A proline sits within a helix of the target, an unusual place for a residue that tends to break helices. The target is a DUF6894 domain-containing protein from Hyphomicrobiales, and this helix and a neighbouring strand make up most of the site for a 69-residue minibinder. Every structure and effect described here comes from computational prediction, and none from measurement.

The target sequence: MPRYYFNIDDGRRLLRDEDGTEFATEEAMRADASRLLPEIARDEIRGEGTRELSLAVRDEAGRDVFAARLAFTAEGPAPSDPSG

The starting binder: SIRKEVRIVRGTKVFIVIIDLPNGNTLLLLKFIDPEGYILSFPIEFAPRSSEKEVEDTINSFIEVFVLN

Structure prediction before any mutation:
């Protein structure tokens, strides 16, 4: 089965996938990549602000076969006062 | 092309915009307000263009993580 390597750049570090994951089809790989995005975004959200992350997937030949760029924003309720 | 949709999931409105970009990419814009009133916005650009199923799977995954969790 084809193996794909998922690299994540969260603006601070590039996290390289040295192991890879096998998928029966490119479609299955893309579906898995799309499901991974909200998990990464959740882990990166820290209160209000804007964060950017990118996911790049390469095949065994080193070719970029899929990418997703996510720029996400969390704006607090007006007002979010910690006094309570 | 541009598609717009609003879904209601457990009382939360999820605003969805899907744009087929001229460069051959897909832009998915997700926006919703969590129970504490935070406005969460997720513009996601896929390269290359994602199928409708892949976009739907992404929408459902975000709903699962941020709305249903």
């Amino acid at each position: 089965m084809p193996r794909y390597y998922f690299n994540i750049d969260d603006g601070r570090r590039l996290l390289r996938d040295e192991d890879g994951t096998e998928f029966a089809t490119e479609e299955a790989m893309r579906a898995d990549a799309s499901r991974l995005l909200p998990e990464i975004a959740r882990d990166e959200i820290r209160g209000e602000g804007t964060r950017e992350l990118s996911l790049a997937v390469r095949d065994e030949a080193g070719r970029d076969v899929f990418a997703a760029r996510l720029a996400f924003t969390a704006e607090g309720p007006a007002p979010s006062d910690p006094s309570g | 092309s541009i598609r717009k949709e609003v879904r209601i999931v457990r009382g939360t409105k999820v605003f969805i915009v899907i744009i087929d970009l001229p460069n051959g990419n897909t832009l998915l814009l997700l926006k919703f307000i969590d129970p504490e009133g935070y406005i969460l916005s997720f513009p996601i650009e896929f390269a290359p263009r994602s199928s409708e199923k892949e976009v739907e799977d992404t929408i459902n995954s975000f709903i699962e993580v941020f709305v249903l969790n």

The binder's fourth strand pairs with the target's strand through backbone hydrogen bonds, while its helix lies across that proline, the target's Pro38. Each mutant makes one swap in the running best, which at first is the starting binder, and only a swap that improves on it is kept.

The binder's Phe62 reaches from its helix to the target's Leu37 and Pro38. Compared with the running best, the mutant carrying leucine in place of Phe62 shows a predicted loss of affinity. Leucine still meets Pro38 but lets go of Leu37, which suggests that it is too small to cover this hydrophobic patch.

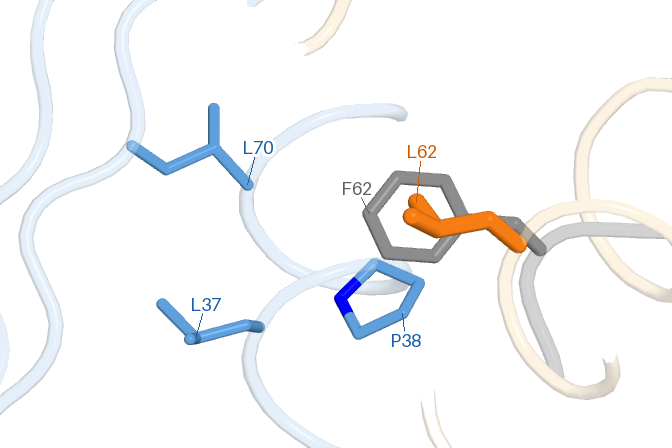
Leucine in place of Phe62, with the old side chain in gray, the new one in orange and the target's Leu37, Pro38 and Leu70 in blue. In every panel, a dashed line is a polar contact in that particular model; the text follows the consensus of the predictions, so the two can differ.

Consider tryptophan in place of Glu54, a binder helix residue that rests against the target's Arg30. The swap is predicted to leave binding about where it was. Tryptophan leans on the same arginine and finds no other partner, so its extra bulk seems to go unused.

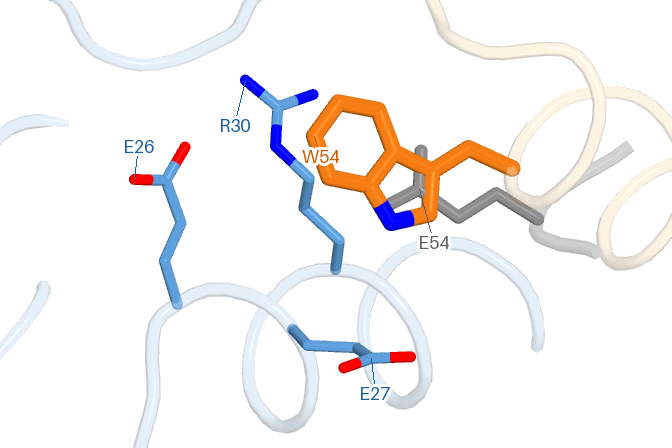
Tryptophan in place of Glu54, beside the target's Glu26, Glu27 and Arg30.

Next comes valine in place of Ile39, whose backbone hydrogen-bonds to that of the target's Glu75. This mutant is expected to bind about as strongly as the running best. The bond survives, and both side chains are branched near the backbone, a shape that suits strands.

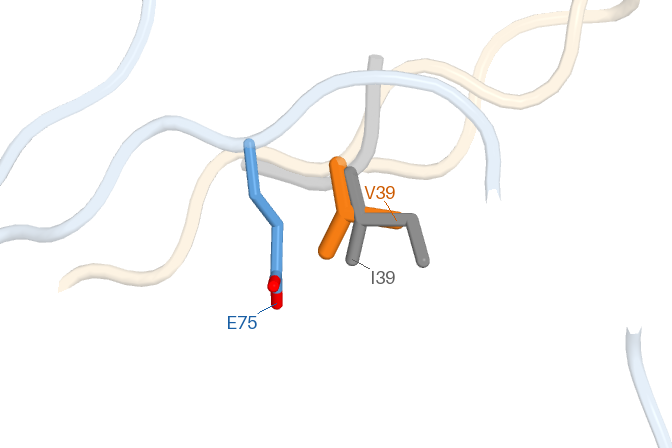
Valine in place of Ile39, with the target's Glu75.

On the binder's helix, Lys53 only grazes the target's Glu27. With arginine in place of Lys53, computed affinity shows no real change. Arginine keeps the positive charge but forms no lasting contact with the target, so the position probably contributes little.

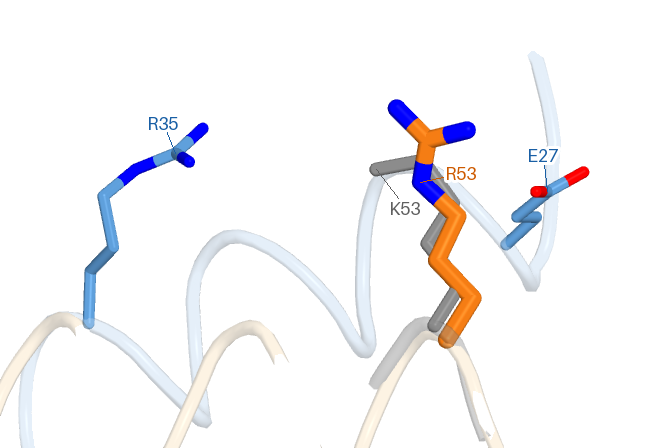
Arginine in place of Lys53, near the target's Glu27 and Arg35.

Take lysine in place of Ser61, a helix residue lying against the target's Pro38. Modelled binding stays much the same. Lysine keeps that contact and lies along the target's Glu39, forming a salt bridge, while the binder's Pro48 settles onto the target's Phe66. But the lysine also comes close to the target's Arg35, and repulsion between the two may cancel the benefit.

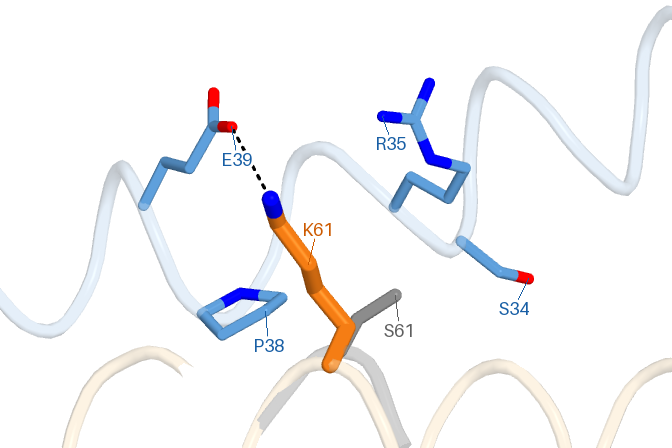
Lysine in place of Ser61, with the target's Ser34, Arg35, Pro38 and Glu39.

Another mutant has aspartate in place of Glu36, a loop residue that just brushes the target's Pro77. It is predicted to bind about as well as the running best. The shorter acid makes the same glancing contact, leaving the interface essentially as it was.

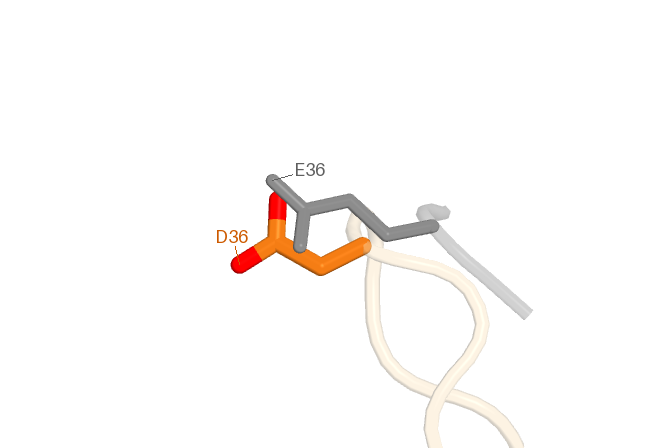
Aspartate in place of Glu36, with no target residue close enough to be drawn.

The binder's Pro48 sits in a loop, in faint contact with the target's Arg30, Val65 and Phe66. Against the running best, lysine in place of Pro48 brings no appreciable change in predicted affinity. Lysine finds no stable partner. Elsewhere, the binder's Glu54 meets the target's Phe66 and the binder's Arg49 approaches the like-charged Arg30, shifts that may be minor or may offset each other.

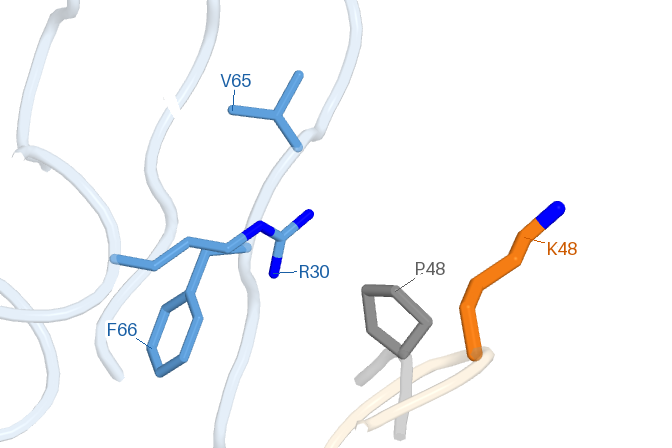
Lysine in place of Pro48, near the target's Arg30, Val65 and Phe66.

Consider proline in place of Ser41, a strand residue whose backbone pairs with the target's Thr73. This swap is predicted to worsen binding. The hydrogen bond disappears, proline only skims the target's Phe72, and the binder's Leu40 loses the target's Ala74. New contacts from the binder's Ala47, Glu54 and Phe62 do not compensate. Proline has no backbone amide hydrogen to donate, so it likely interrupts the pairing of the strands.

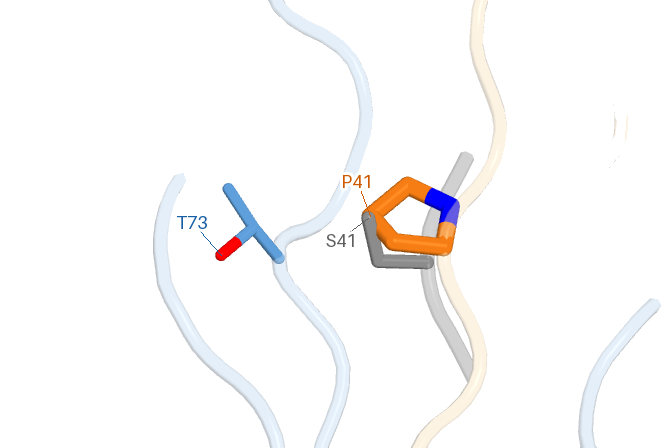
Proline in place of Ser41, with the target's Thr73.

Further along the strand comes tyrosine in place of Glu45, which shares a backbone hydrogen bond with the target's Arg69. This mutant is expected to bind more weakly than the running best. The bond holds, but the binder's Phe46 loses the target's Ala68, even as the binder's Tyr38 gains the target's Glu48. Removing a negative charge beside the arginine is a plausible part of the cost.

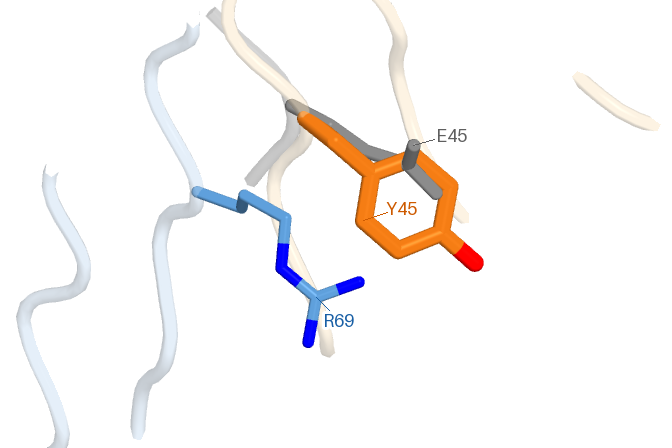
Tyrosine in place of Glu45, beside the target's Arg69.

The binder's Phe42 extends from the strand over the target's Leu70 and Phe72. Relative to the running best, the mutant with asparagine in place of Phe42 loses predicted affinity. Asparagine retains only Phe72, and the binder's Phe66 parts from the target's Ile45. A small polar side chain is probably a poor filler for this hydrophobic cluster.

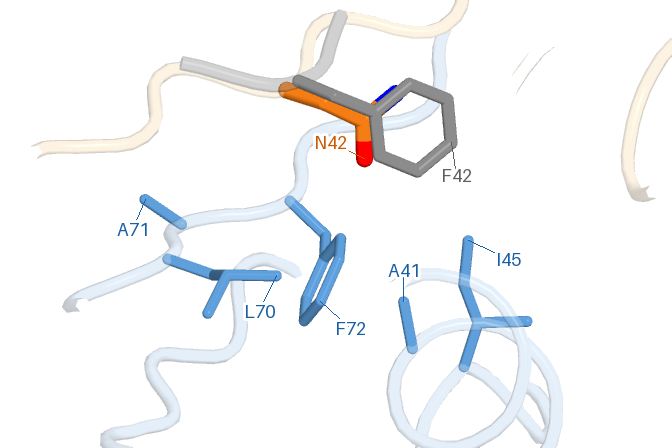
Asparagine in place of Phe42, among the target's Ala41, Ile45, Leu70, Ala71 and Phe72.

Now take phenylalanine in place of Glu54, the helix residue resting on the target's Arg30. The swap is predicted to improve binding, and this mutant becomes the running best. The ring touches the target's Arg30, Ser34 and Phe66, spanning helix and strand. The binder's Thr58 gives up its hydrogen bond to Ser34, while its Ser61 gains one to that residue's backbone. Since tryptophan brought no gain here, the fit of this particular ring seems to matter more than being aromatic or uncharged.

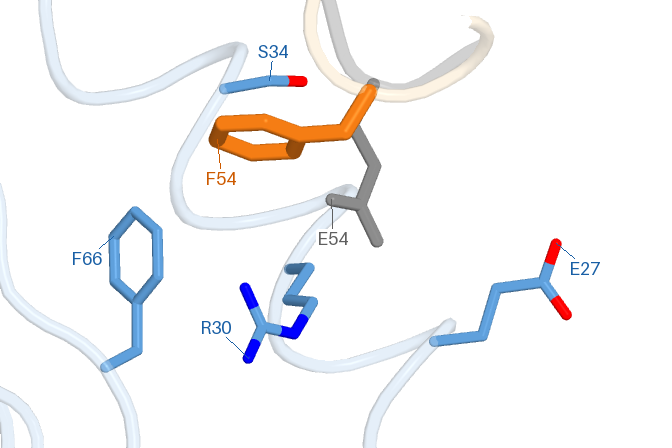
Phenylalanine in place of Glu54, with the target's Glu27, Arg30, Ser34 and Phe66.

With Phe54 carried forward, the next mutant puts leucine in place of Ser50, a loop residue at the fringe of the target's Phe66. It is modelled to bind more weakly than the running best. Leucine makes contact with the target's Arg30 and Phe66, but the binder's Ser61 loses its new hydrogen bond, and its Glu45 loses a salt bridge to the target's Arg69 that is present in the running best. The local packing may come at the price of alignment elsewhere.

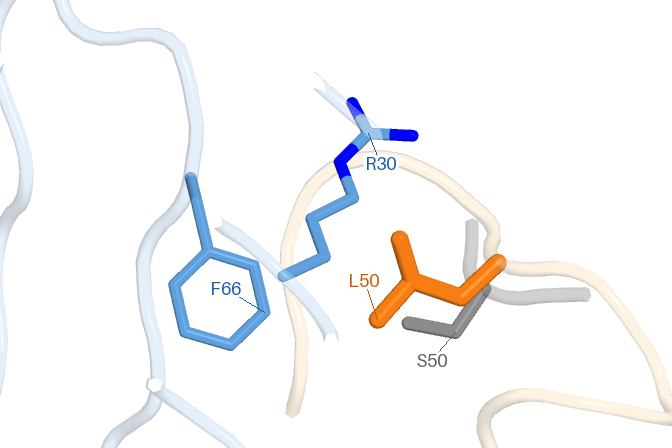
Leucine in place of Ser50, near the target's Arg30 and Phe66.

In the binder's strand, Pro43 lies against the target's Ala71 and shares a backbone hydrogen bond with it. Compared with the running best, the binder carrying glutamate in place of Pro43 shows a predicted gain in affinity, and the swap is kept. Glutamate preserves the backbone bond and trades the packing for a salt bridge with the target's Arg69. That charge pairing is the likely benefit, though ridding a strand of proline may help too.

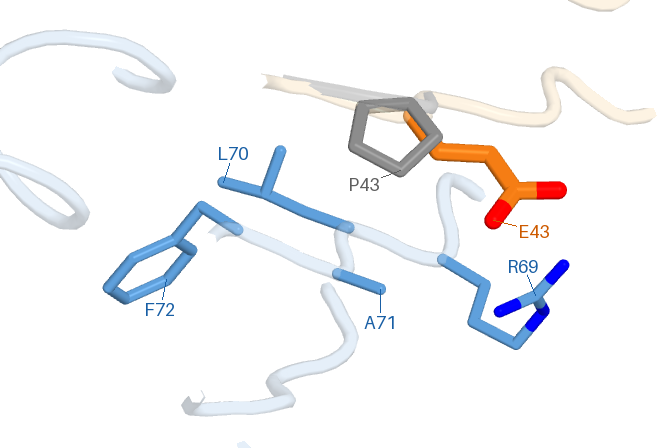
Glutamate in place of Pro43, with the target's Arg69, Leu70, Ala71 and Phe72.

The running best now holds Phe54 and Glu43. Consider glutamate in place of Val6, a residue of the binder's first strand with no consistent target contact. Predicted binding hardly moves. The glutamate does not engage the target either, suggesting that negative charge needs a partner to be useful.

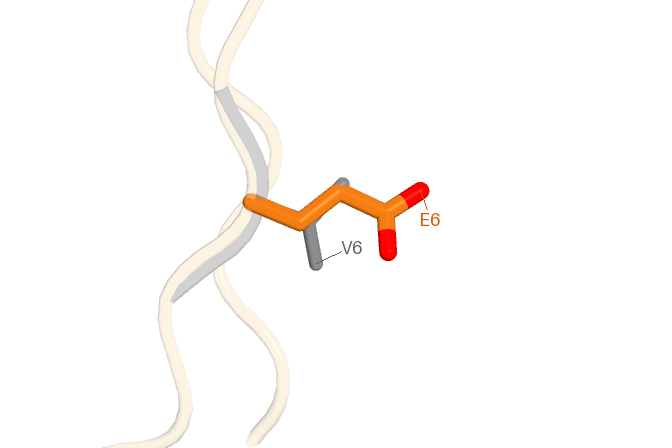
Glutamate in place of Val6, with no target residue near enough to show.

Next is serine in place of Ala47, whose backbone pairs with the target's Ala67 at the end of the strand. This mutant is expected to match the running best in binding strength. The hydrogen bond remains, and either small side chain appears to fit.

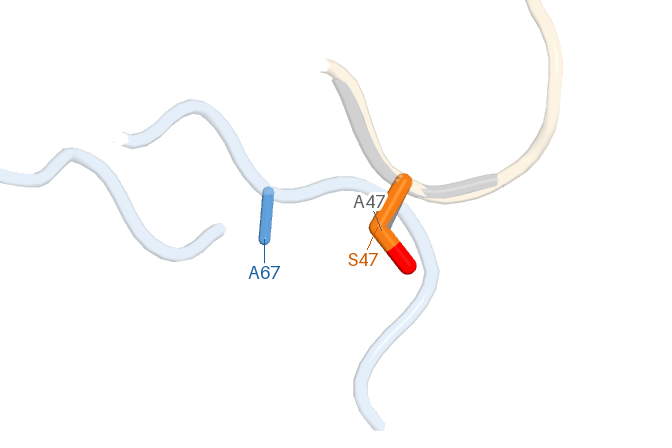
Serine in place of Ala47, beside the target's Ala67.

The binder's Glu45 now holds the target's Arg69 by both a backbone hydrogen bond and a salt bridge. With tryptophan in place of Glu45, computed affinity falls below that of the running best. Tryptophan keeps the backbone bond and lies against the arginine, but the salt bridge is gone. Together with the tyrosine mutant, this suggests that an acid serves better here than an aromatic ring.

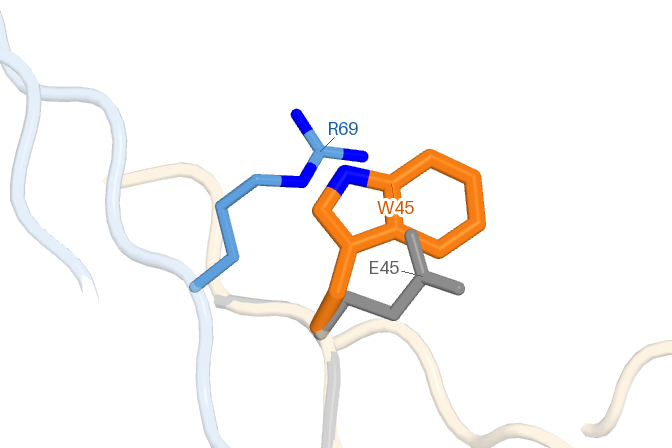
Tryptophan in place of Glu45, with the target's Arg69.

Take aspartate in place of Ser41, the backbone partner of the target's Thr73. The swap is predicted to leave binding much as it is. Unlike proline, aspartate maintains the hydrogen bond, which supports the idea that this position works mainly through its backbone.

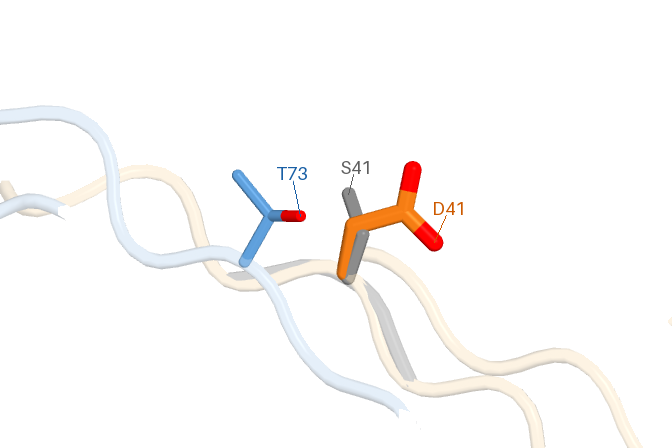
Aspartate in place of Ser41, beside the target's Thr73.

Back in the loop, the binder's Pro48 lightly brushes the target's Arg30, Val65 and Phe66. The mutant carrying alanine in place of Pro48 shows about the same predicted affinity as the running best. Alanine has no firm contact with the target, though the binder's Ala47 nestles against the target's Ala67. With lysine also tolerated, this proline seems dispensable.

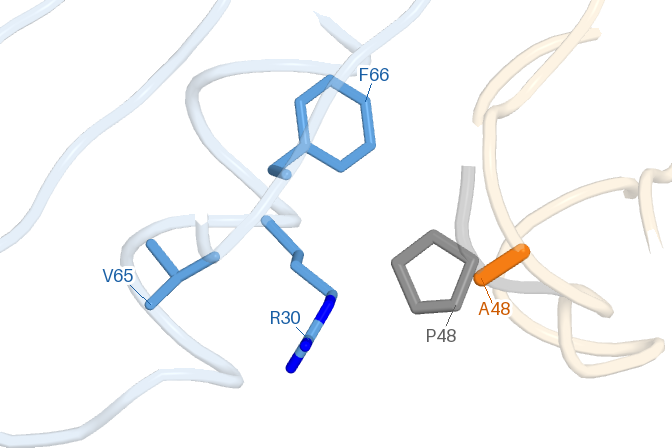
Alanine in place of Pro48, near the target's Arg30, Val65 and Phe66.

Another mutant puts asparagine in place of Asp57, a helix residue in marginal contact with the target's Ser34. It is modelled to bind about as strongly as the running best. Asparagine touches Ser34 just as lightly, so the charge here probably matters little.

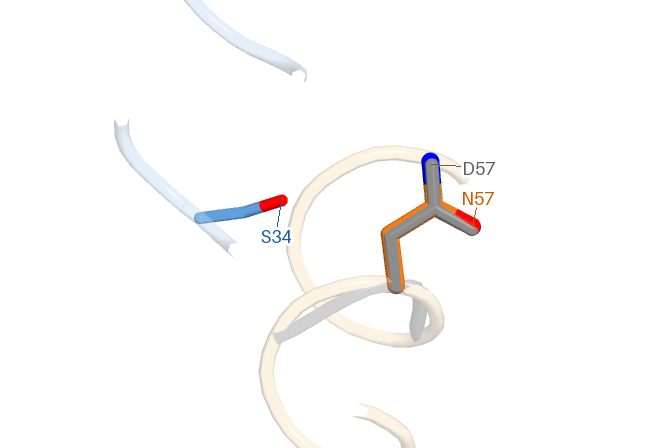
Asparagine in place of Asp57, with the target's Ser34.

The best design overall carries two swaps, phenylalanine in place of Glu54 and glutamate in place of Pro43. It is predicted to bind far better than the starting binder, and its interface is modelled with confidence.

The final binder: SIRKEVRIVRGTKVFIVIIDLPNGNTLLLLKFIDPEGYILSFEIEFAPRSSEKFVEDTINSFIEVFVLN

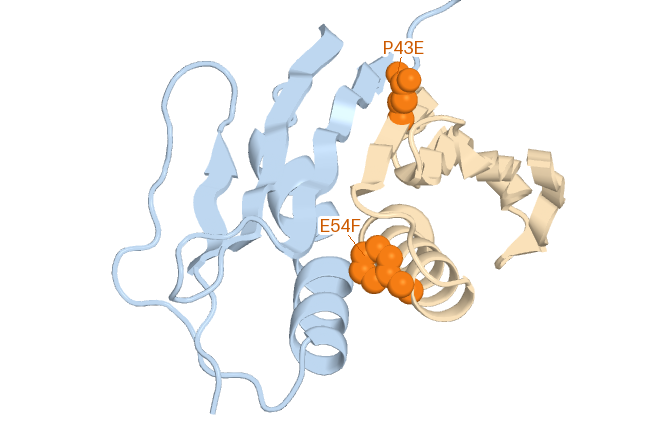
The whole final complex, with the target in pale blue, the binder in pale orange and the side chains that differ from the start as orange spheres.

The predictions favor a binder that pairs an unbroken strand with the target's. Binder positions 39, 41, 43, 45 and 47 supply the backbone hydrogen bonds. Positions 39, 41 and 47 accept modest side-chain changes, while 43 and 45 do best, among the residues tried, as glutamates within reach of the target's Arg69.

They also favor phenylalanines over the hydrophobic surface of the target's helix and strand. The binder's Phe42 covers the target's Leu70 and Phe72, its Phe62 covers the target's Leu37 and Pro38, and its Phe54 fits among the target's Arg30, Ser34 and Phe66, where the larger tryptophan brings no gain.

The swaps to avoid, on these predictions, are proline at binder position 41, smaller side chains at 42 or 62, aromatic rings at 45 and leucine at 50. A new contact is no guarantee of progress, since it may displace others or bring like charges together, and conservative swaps at the rim, at positions 36, 53 and 57, are expected to change little.